Scientist: The target is an anti-sigma factor antagonist from Eubacteriales: MLELQTIVKGTDRMIELIGELDIATVDKFKTSVEEARQGATALILNMEKLSFVDSTGVGGLLNVIKSLKNDNIDVKIRNLSAEVYEVFDLLGLPMLLGREVFEQRE

The starting nanobody, numbered sequentially like the target, is: EVQLVESGGGLVQPGGSLRLSCTASGMISDINVMGWYRQAPGNQRELAATITVFGVTEYADSVKGRFTISRDKNTVYLQMNSLKPEDTAVYYCHLVALVRRLSLADYWGQGTQVTVSS

Folding the sequences together gives this model.
């Protein structure tokens, strides 16, 4: 299950991801991003409450972020748990997306 | 159970080439990294090359430009060109895979000997 909450402030967007990003939820995620990006110059994916990913979810995330960057929308991932970041790091996502996409955390 | 089957090692003269392969079998998550580590006598096992399911590669400085890692599904290959005596080692296939929720497990092959000698 994935719940998505979007906060709009001017041309900035924040999408909070709550739950799991996987084969069952990736289309819901893509749809939410498509709606939120309209009129946006910056988009933040807040992953504080993201508890699980699978390869399909990660693949969808990669495609979404690349699409946002191609449209010159500044995209950031914020508040990753250590466990989810370890999976992202294992798969080489910082190299694929650019390390600047990942905001620093403790 | 997950098993790694290596092949391609052997004896070669300096400047020669070898191609290693390793196939991972069993139930393996699509979230994984495969690669090769090597261990020469008296040394610690060290990274040679890795490749993720998204094609991200990493190489040890000592092999850059000479070794090329590639993969096809659960089979990983290491093309080793311009081999030097210093490349003599046992080469181990390595797999790191997601085994459930956010847990990772390591798997190792038995190793294949590569010997570079006149």
């Amino acid at each position: 299950m994935l719940e998505l909450q979007t906060i709009v402030k001017g041309t900035d967007r924040m999408i909070e991801l709550i739950g799991e990003l996987d084969i069952a939820t990736v289309d819901k995620f893509k749809t939410s991003v498509e709606e939120a990006r309209q009129g946006a110059t910056a988009l933040i994916l807040n992953m504080e409450k993201l508890s699980f990913v699978d390869s399909t979810g990660v693949g969808g995330l990669l495609n979404v972020i690349k699409s946002l960057k191609n449209d010159n929308i500044d995209v950031k991932i914020r508040n990753l748990s250590a466990e989810v970041y370890e999976v992202f790091d294992l798969l080489g996502l910082p190299m694929l997306l650019g390390r600047e996409v990942f905001e620093q955390r403790e | 159970e997950v098993q790694l089957v290596e092949s391609g090692g052997g004896l070669v003269q300096p400047g020669g080439s070898l191609r290693l392969s390793c196939t991972a079998s069993g139930m393996i998550s699509d979230i994984n990294v495969m690669g090769w580590y090597r261990q020469a006598p008296g040394n610690q096992r060290e990274l040679a090359a890795t490749i993720t399911v998204f094609g991200v590669t990493e190489y040890a400085d000592s092999v850059k430009g000479r070794f090329t890692i590639s993969r096809d599904k659960n089979t990983v290959y290491l093309q080793m060109n311009s081999l030097k005596p210093e490349d003599t080692a046992v080469y181990y296939c390595h797999l790191v895979a997601l085994v459930r929720r956010l847990s990772l497990a390591d798997y190792w092959g038995q190793g294949t000997q590569v010997t570079v000698s006149s």

All structures and binding effects here are computed predictions, with nothing measured experimentally.

What does I31V/F54K do to the nanobody?

Colleague: It is expected to hurt badly. The binder's Ile31, in CDR1, rests against the target's Asp54, Ser55 and Leu91, while Phe54, in CDR2, lies on the target's Val58, Leu62, Leu91, Leu93 and Leu96. The mutant has no reliable pose. A charged lysine on that hydrophobic patch is the likelier culprit, though the mutations come together.

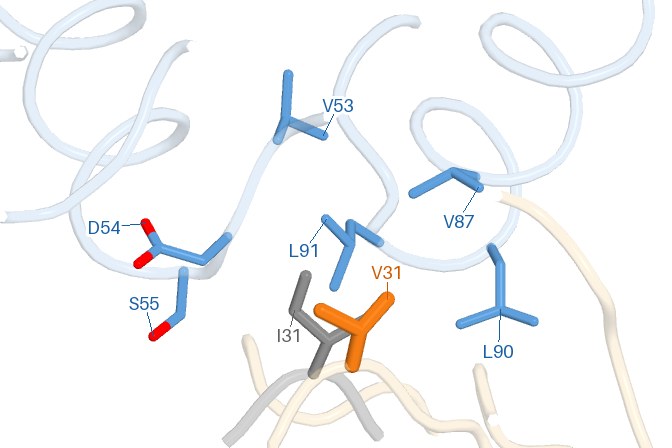
I31V is shown near the target's Asp54, Ser55 and Leu91, with the old side chain gray, the new one orange and target residues blue. Here and below, any dashes link polar atoms that lie close in one sampled model; the description keeps to bonds found in a majority of the models.

Scientist: How about L102P/L104I, in CDR3?

Colleague: That is a poorer predicted binder than the start, which remains the baseline. Leu102 lies against the target's Glu83, and Leu104 against its Glu86 and Leu90. Both replacements merely graze Glu86, and the binder's Arg101 loses its salt bridge to the target's Glu20. Proline and a branch near the backbone may reshape the loop.

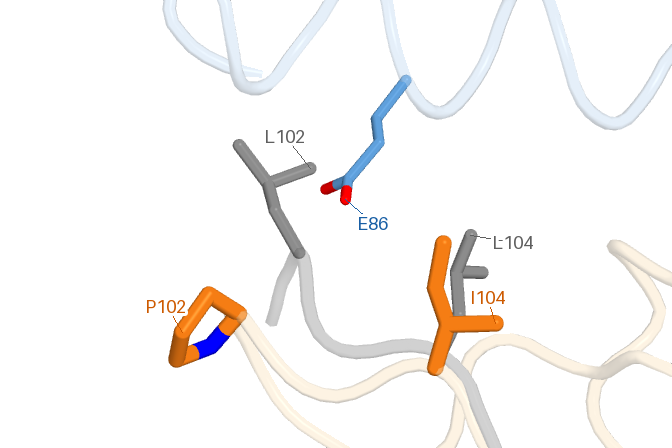
L102P/L104I is shown beside the target's Glu86, with the old binder laid onto the new pose.

Scientist: And N32I/T52Y?

Colleague: The pair is expected to hurt. Asn32 in CDR1 only brushes the target's Leu91, but Thr52 in CDR2 sits against that leucine and hydrogen-bonds to its backbone. No dependable pose emerges for the mutant. Tyrosine may be too long to place its hydroxyl where threonine does.

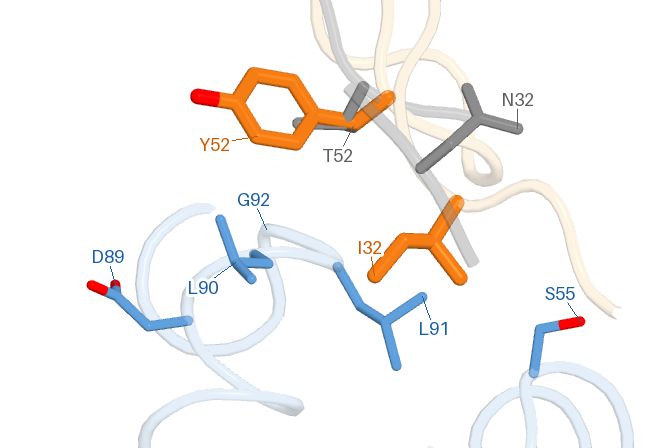
N32I/T52Y is shown with the target's Ser55, Leu90, Leu91 and Gly92.

Scientist: What happens with L102F?

Colleague: It gives a better predicted binder and becomes the baseline. Where leucine leans only on the target's Glu83, phenylalanine also reaches the target's Ser51, Phe52, Val53, Val84 and Val87. The broad ring seems to fill a largely hydrophobic site between a loop and a helix. The binder's Asp30 also gains a hydrogen bond to the target's Ser55 backbone. Arg101 gives up its contacts with the target's Glu20 and Phe52, evidently an affordable loss.

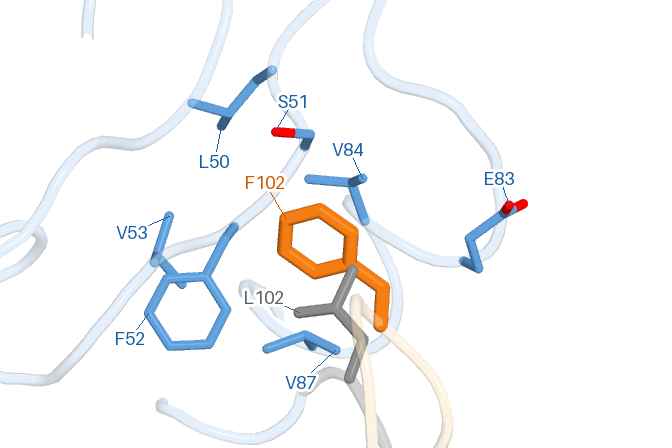
L102F is shown among the target's Phe52, Val53, Glu83, Val84 and Val87.

Scientist: What does I31V/F102G do to that baseline?

Colleague: It is expected to hurt. Val31 keeps the target's Asp54 and Leu91 and trades Ser55 for Val87, while Gly102 hardly reaches Glu83. The binder's Asp30 loses its bond to the target's Ser55 backbone, and Leu104 leaves the target's Leu90. Emptying the ring's site probably matters most, but neither mutation is isolated.

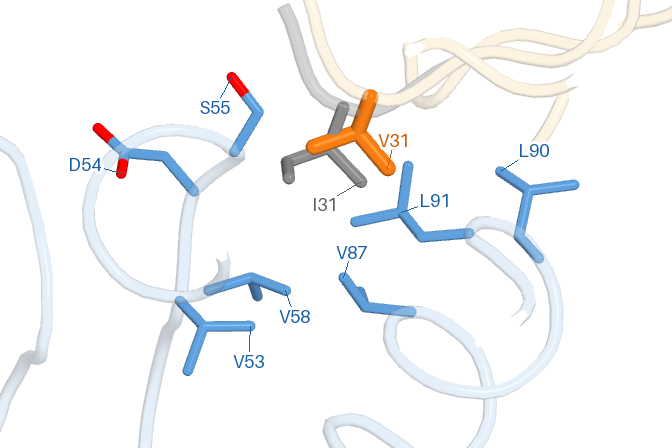
I31V is shown with the target's Asp54, Ser55, Val87 and Leu91.

Scientist: What about I31Y alone?

Colleague: The result is a much poorer predicted binder. Isoleucine fits against the target's Asp54, Ser55 and Leu91, whereas tyrosine leaves the complex without a convincing pose. I infer that this spot has too little room for a large ring.

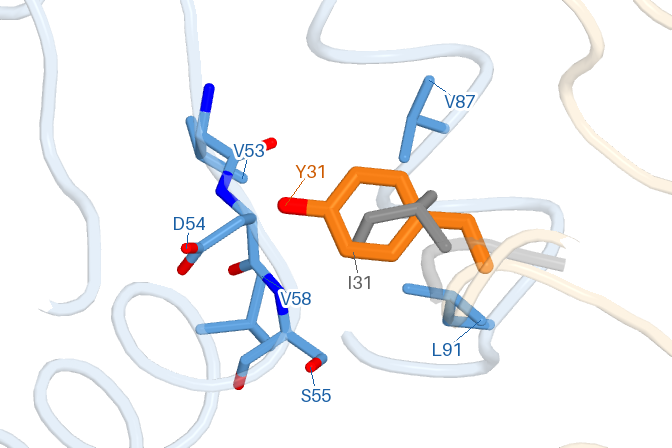
I31Y is shown near the target's Val53, Asp54, Ser55 and Leu91.

Scientist: And V33W, also in CDR1?

Colleague: Expect that to hurt considerably. Valine touches the target's Leu90, and tryptophan adds Leu91, but CDR3 pays for it: Val96 loses the target's Leu90, Phe102 its Glu83 and Leu104 its Glu86. The bulky indole may push that loop aside, so a local gain costs contacts elsewhere.

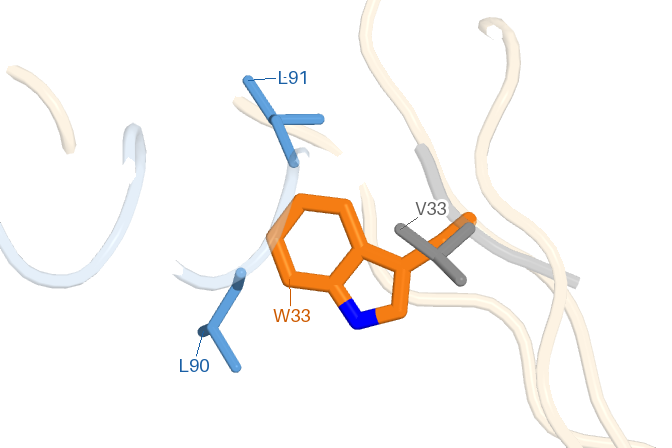
V33W is shown beside the target's Leu90 and Leu91.

Scientist: How does D30Y/V56T fare?

Colleague: It is a far poorer predicted binder. Asp30 in CDR1 hydrogen-bonds to the target's Ser55, despite sitting near the like-charged Asp54. Val56 in CDR2 contacts the target's Gly92, Met95 and Leu96. The mutant cannot be placed with confidence. Tyrosine removes the carboxylate and threonine brings a hydroxyl to a greasy surface, and either could be responsible.

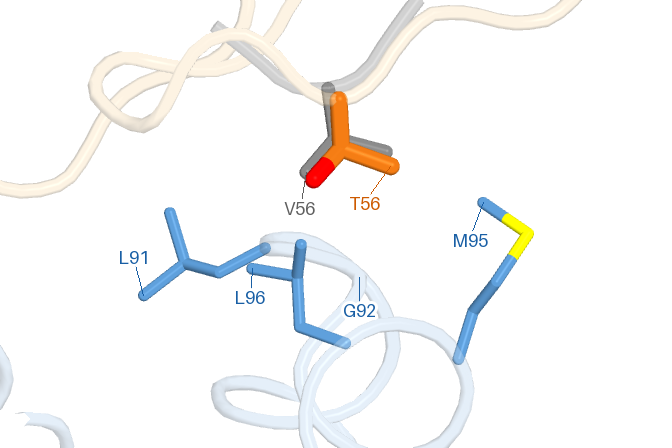
V56T is shown with the target's Gly92, Met95 and Leu96.

Scientist: What about V53I/T57I, in CDR2?

Colleague: This pair is expected to help, and both mutations join the baseline. The binder's Val53 only skims the target's Leu91, while the longer isoleucine settles against it and Ser55. The binder's Phe54 also picks up the target's Gly59. Position 57 has no lasting target contact before or after, so snugger packing at 53 is plausible, but an indirect effect from 57 remains possible.

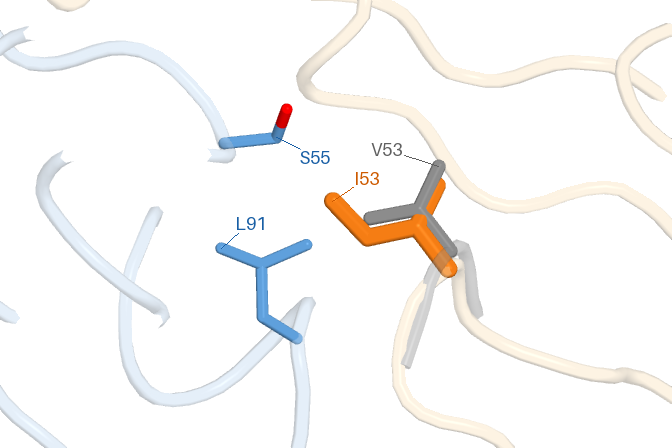
V53I is shown beside the target's Ser55 and Leu91.

Scientist: What comes of T52N/L98Q?

Colleague: Predicted binding is poorer. Asn52 keeps threonine's bond to the target's Leu91 backbone and adds one to the Leu90 backbone. Gln98 in CDR3 remains peripheral, like the leucine. However, the binder's Phe54, Val56 and Leu104 lose the target's Leu93, Gly92 and Val87, respectively. The extra hydrogen bond may not repay the looser packing.

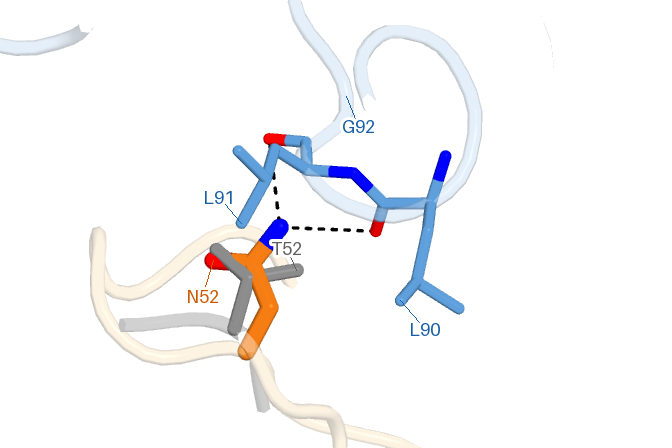
T52N is shown with the target's Leu90, Leu91 and Gly92.

Scientist: And I31V/I53S?

Colleague: Together they are expected to hurt a great deal. Val31 retains isoleucine's partners, but Ser53 loses the target's Ser55 and scarcely meets Leu91. The binder's Phe54 slips off the target's Gly59 and Leu93. Smaller side chains at both sites may leave CDR2 poorly supported. Arg101 regains its salt bridge to the target's Glu20 without rescuing the design.

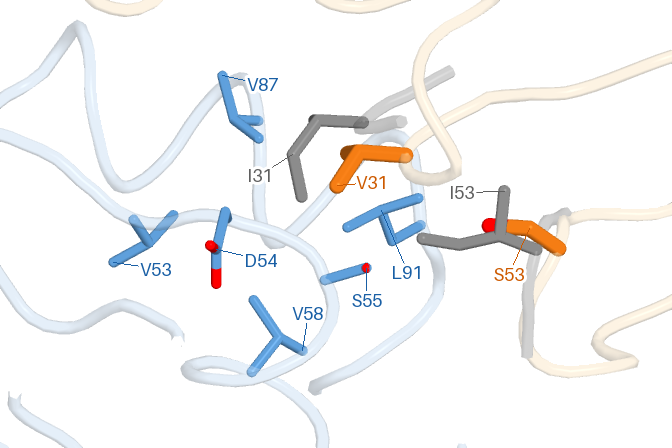
I31V/I53S is shown with the target's Asp54, Ser55, Val58 and Leu91.

Scientist: What does I53T/L98P give?

Colleague: A better predicted binder, so both mutations enter the baseline. Thr53 gives up isoleucine's packing and just brushes the target's Ser55. Leu98 grazes the target's Val53 and Val87, whereas Pro98 has no steady partner. The binder's Phe54 gains the target's Ser55 but loses Gly59 and Leu93, and Phe102 loses the target's Leu50. These contacts don't explain the improvement. Proline might stiffen CDR3 usefully, but that is conjecture.

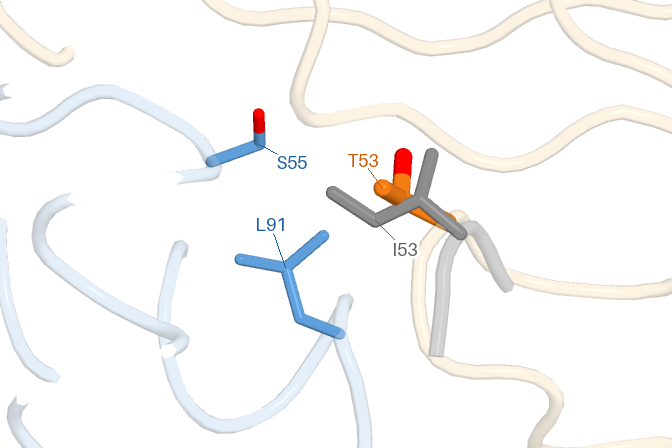
I53T is shown beside the target's Ser55 and Leu91.

Scientist: How about I31R/F54L?

Colleague: That combination is expected to hurt severely. Ile31 and Phe54 both lie against the target's Ser55 and Leu91, with the ring extending to Val58 and Leu62. Replacing them leaves no trustworthy pose. Arginine could be too long and polar for its spot, even with the target's Asp54 nearby, and leucine may cover less than the ring.

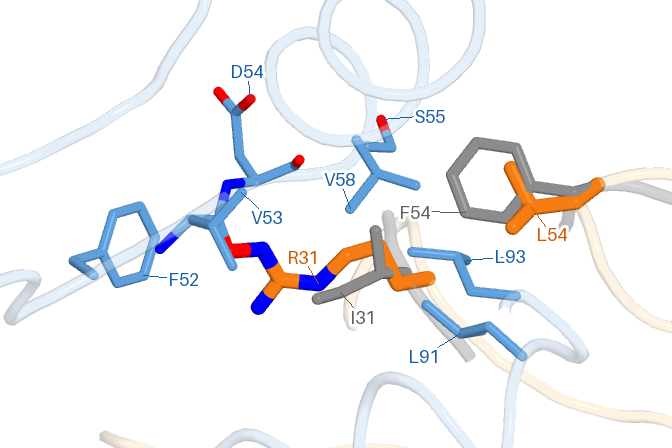
I31R/F54L is shown with the target's Asp54, Ser55, Val58 and Leu91.

Scientist: And V96R/F102G, in CDR3?

Colleague: The mutant is a much poorer predicted binder. Arg96 still touches the target's Leu90, as valine does, but brings a charge to that hydrophobic contact. Gly102 vacates the ring's site and only skims the target's Glu83 and Glu86. As in the earlier step with F102G, the binder's Leu104 loses packing and Asp30 loses its bond to the target's Ser55 backbone, suggesting that the ring steadies the wider interface.

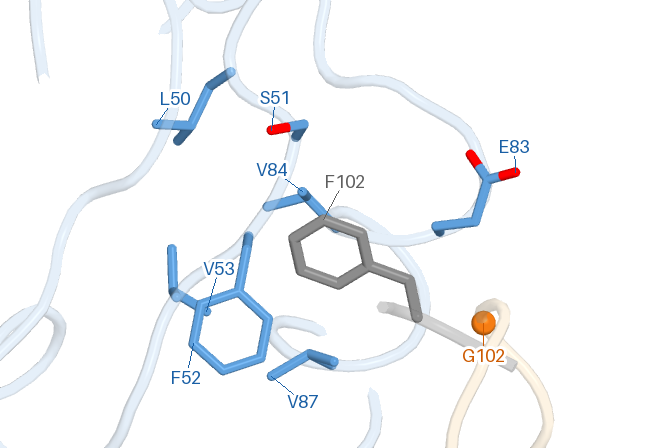
F102G is shown among the target's Phe52, Val53, Glu83, Val84 and Val87.

Scientist: What does N32D/T52G do?

Colleague: It is expected to hurt substantially. Asp32 grazes the target's Leu91 just as asparagine does, but Gly52 loses both the packing on Leu91 and the bond to its backbone. Losing that anchor is the visible change for the worse, though the new charge at 32 may contribute.

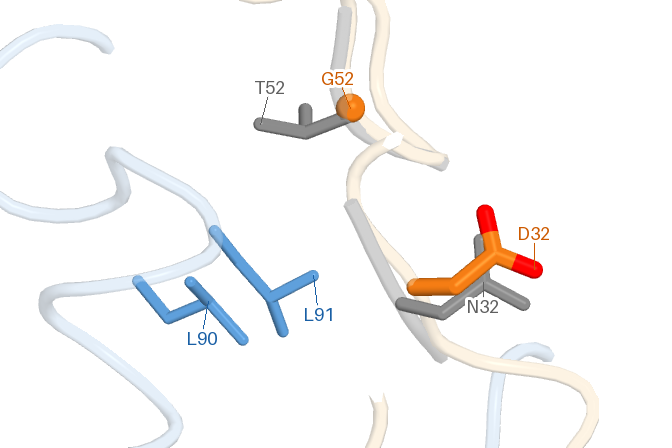
N32D/T52G is shown beside the target's Leu90 and Leu91.

Scientist: How does T53M/F102E turn out?

Colleague: Its predicted binding is far poorer, and no pose is reliable. Thr53 has only a faint contact with the target's Ser55 to lose, although methionine could crowd the area. Glu102 replaces the ring with a negative charge at a mostly hydrophobic site beside the target's Glu83, which looks like the greater mismatch.

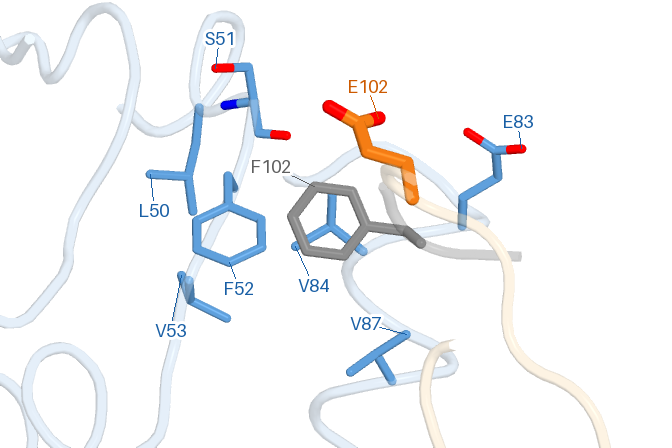
F102E is shown near the target's Phe52, Val53, Glu83 and Val87, with the variant laid onto the earlier design's pose.

Scientist: What about V56M?

Colleague: That mutation is expected to hurt. Valine now sits on the target's Gly92 and Leu96, and methionine keeps Leu96 but swaps Gly92 for Met95. Both are hydrophobic, so the compact valine may simply fit better than a long, flexible chain.

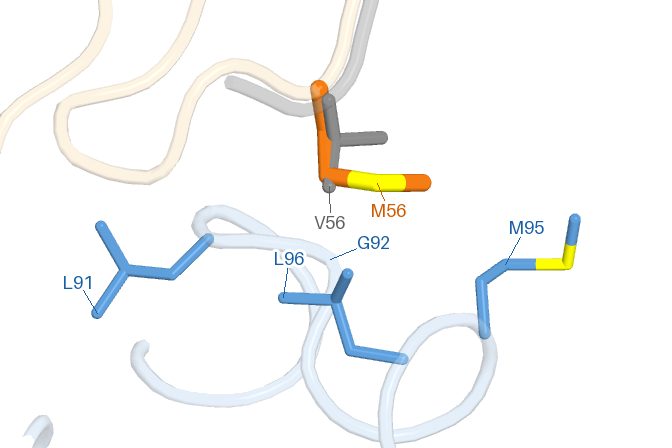
V56M is shown with the target's Gly92, Met95 and Leu96.

Scientist: And I31P?

Colleague: It makes a poorer predicted binder. Proline keeps the target's Asp54 and Leu91 but loses Ser55, and the binder's Asp30 loses its packing on that serine and the bond to its backbone. The binder's Phe54 shifts from the target's Leu62 toward Leu93 and Leu96. Proline's constrained backbone may distort CDR1.

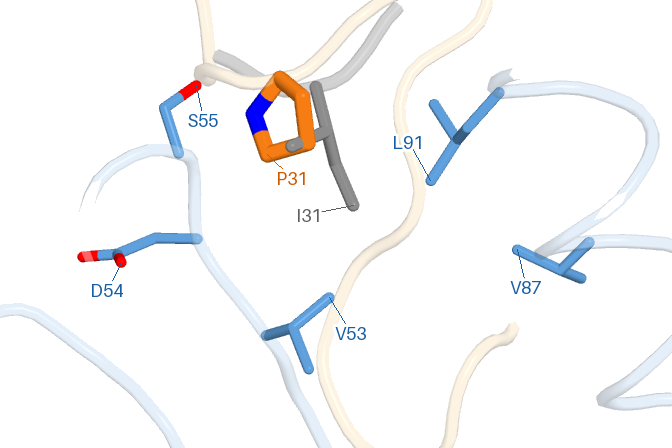
I31P is shown near the target's Asp54, Ser55 and Leu91.

Scientist: Which design comes out best overall?

Colleague: The baseline carrying V53T/T57I/L98P/L102F, a far better predicted binder than the start, with a confidently modelled interface: EVQLVESGGGLVQPGGSLRLSCTASGMISDINVMGWYRQAPGNQRELAATITTFGVIEYADSVKGRFTISRDKNTVYLQMNSLKPEDTAVYYCHLVAPVRRFSLADYWGQGTQVTVSS

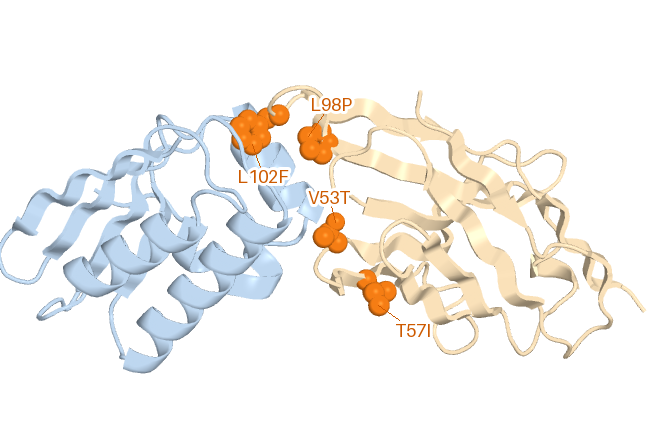
The whole final complex is shown with the target pale blue, the binder pale orange and side chains that differ from the start as orange spheres.

Scientist: So what does this target want from a binder?

Colleague: The predictions favor hydrophobic coverage in two areas. The binder's Phe102 fills the site around the target's Phe52, Val53, Val84 and Val87, and is the only improvement traced to a single mutation. The binder's Phe54 covers the target's Val58, Leu62 and Leu91, though its replacements appear only in pairs.

Around those rings, the predictions favor modest aliphatic side chains: Ile31 against the target's Leu91, Val56 against its Gly92 and Leu96, and Val33, Val96 and Leu104 around its Leu90. Short polar residues supply the hydrogen bonds, Asp30 to the target's Ser55 and Thr52 to its Leu91 backbone. Thr53, Ile57 and Pro98 come from favorable pairs, with their individual roles unresolved.

The predictions argue against bulky rings at binder positions 31 and 33, proline at 31 and methionine at 56. Less directly, they disfavor charges at 54, 96 or 102 and glycine at 52 or 102. An extra salt bridge or hydrogen bond is not expected to make up for disturbing the packing around it.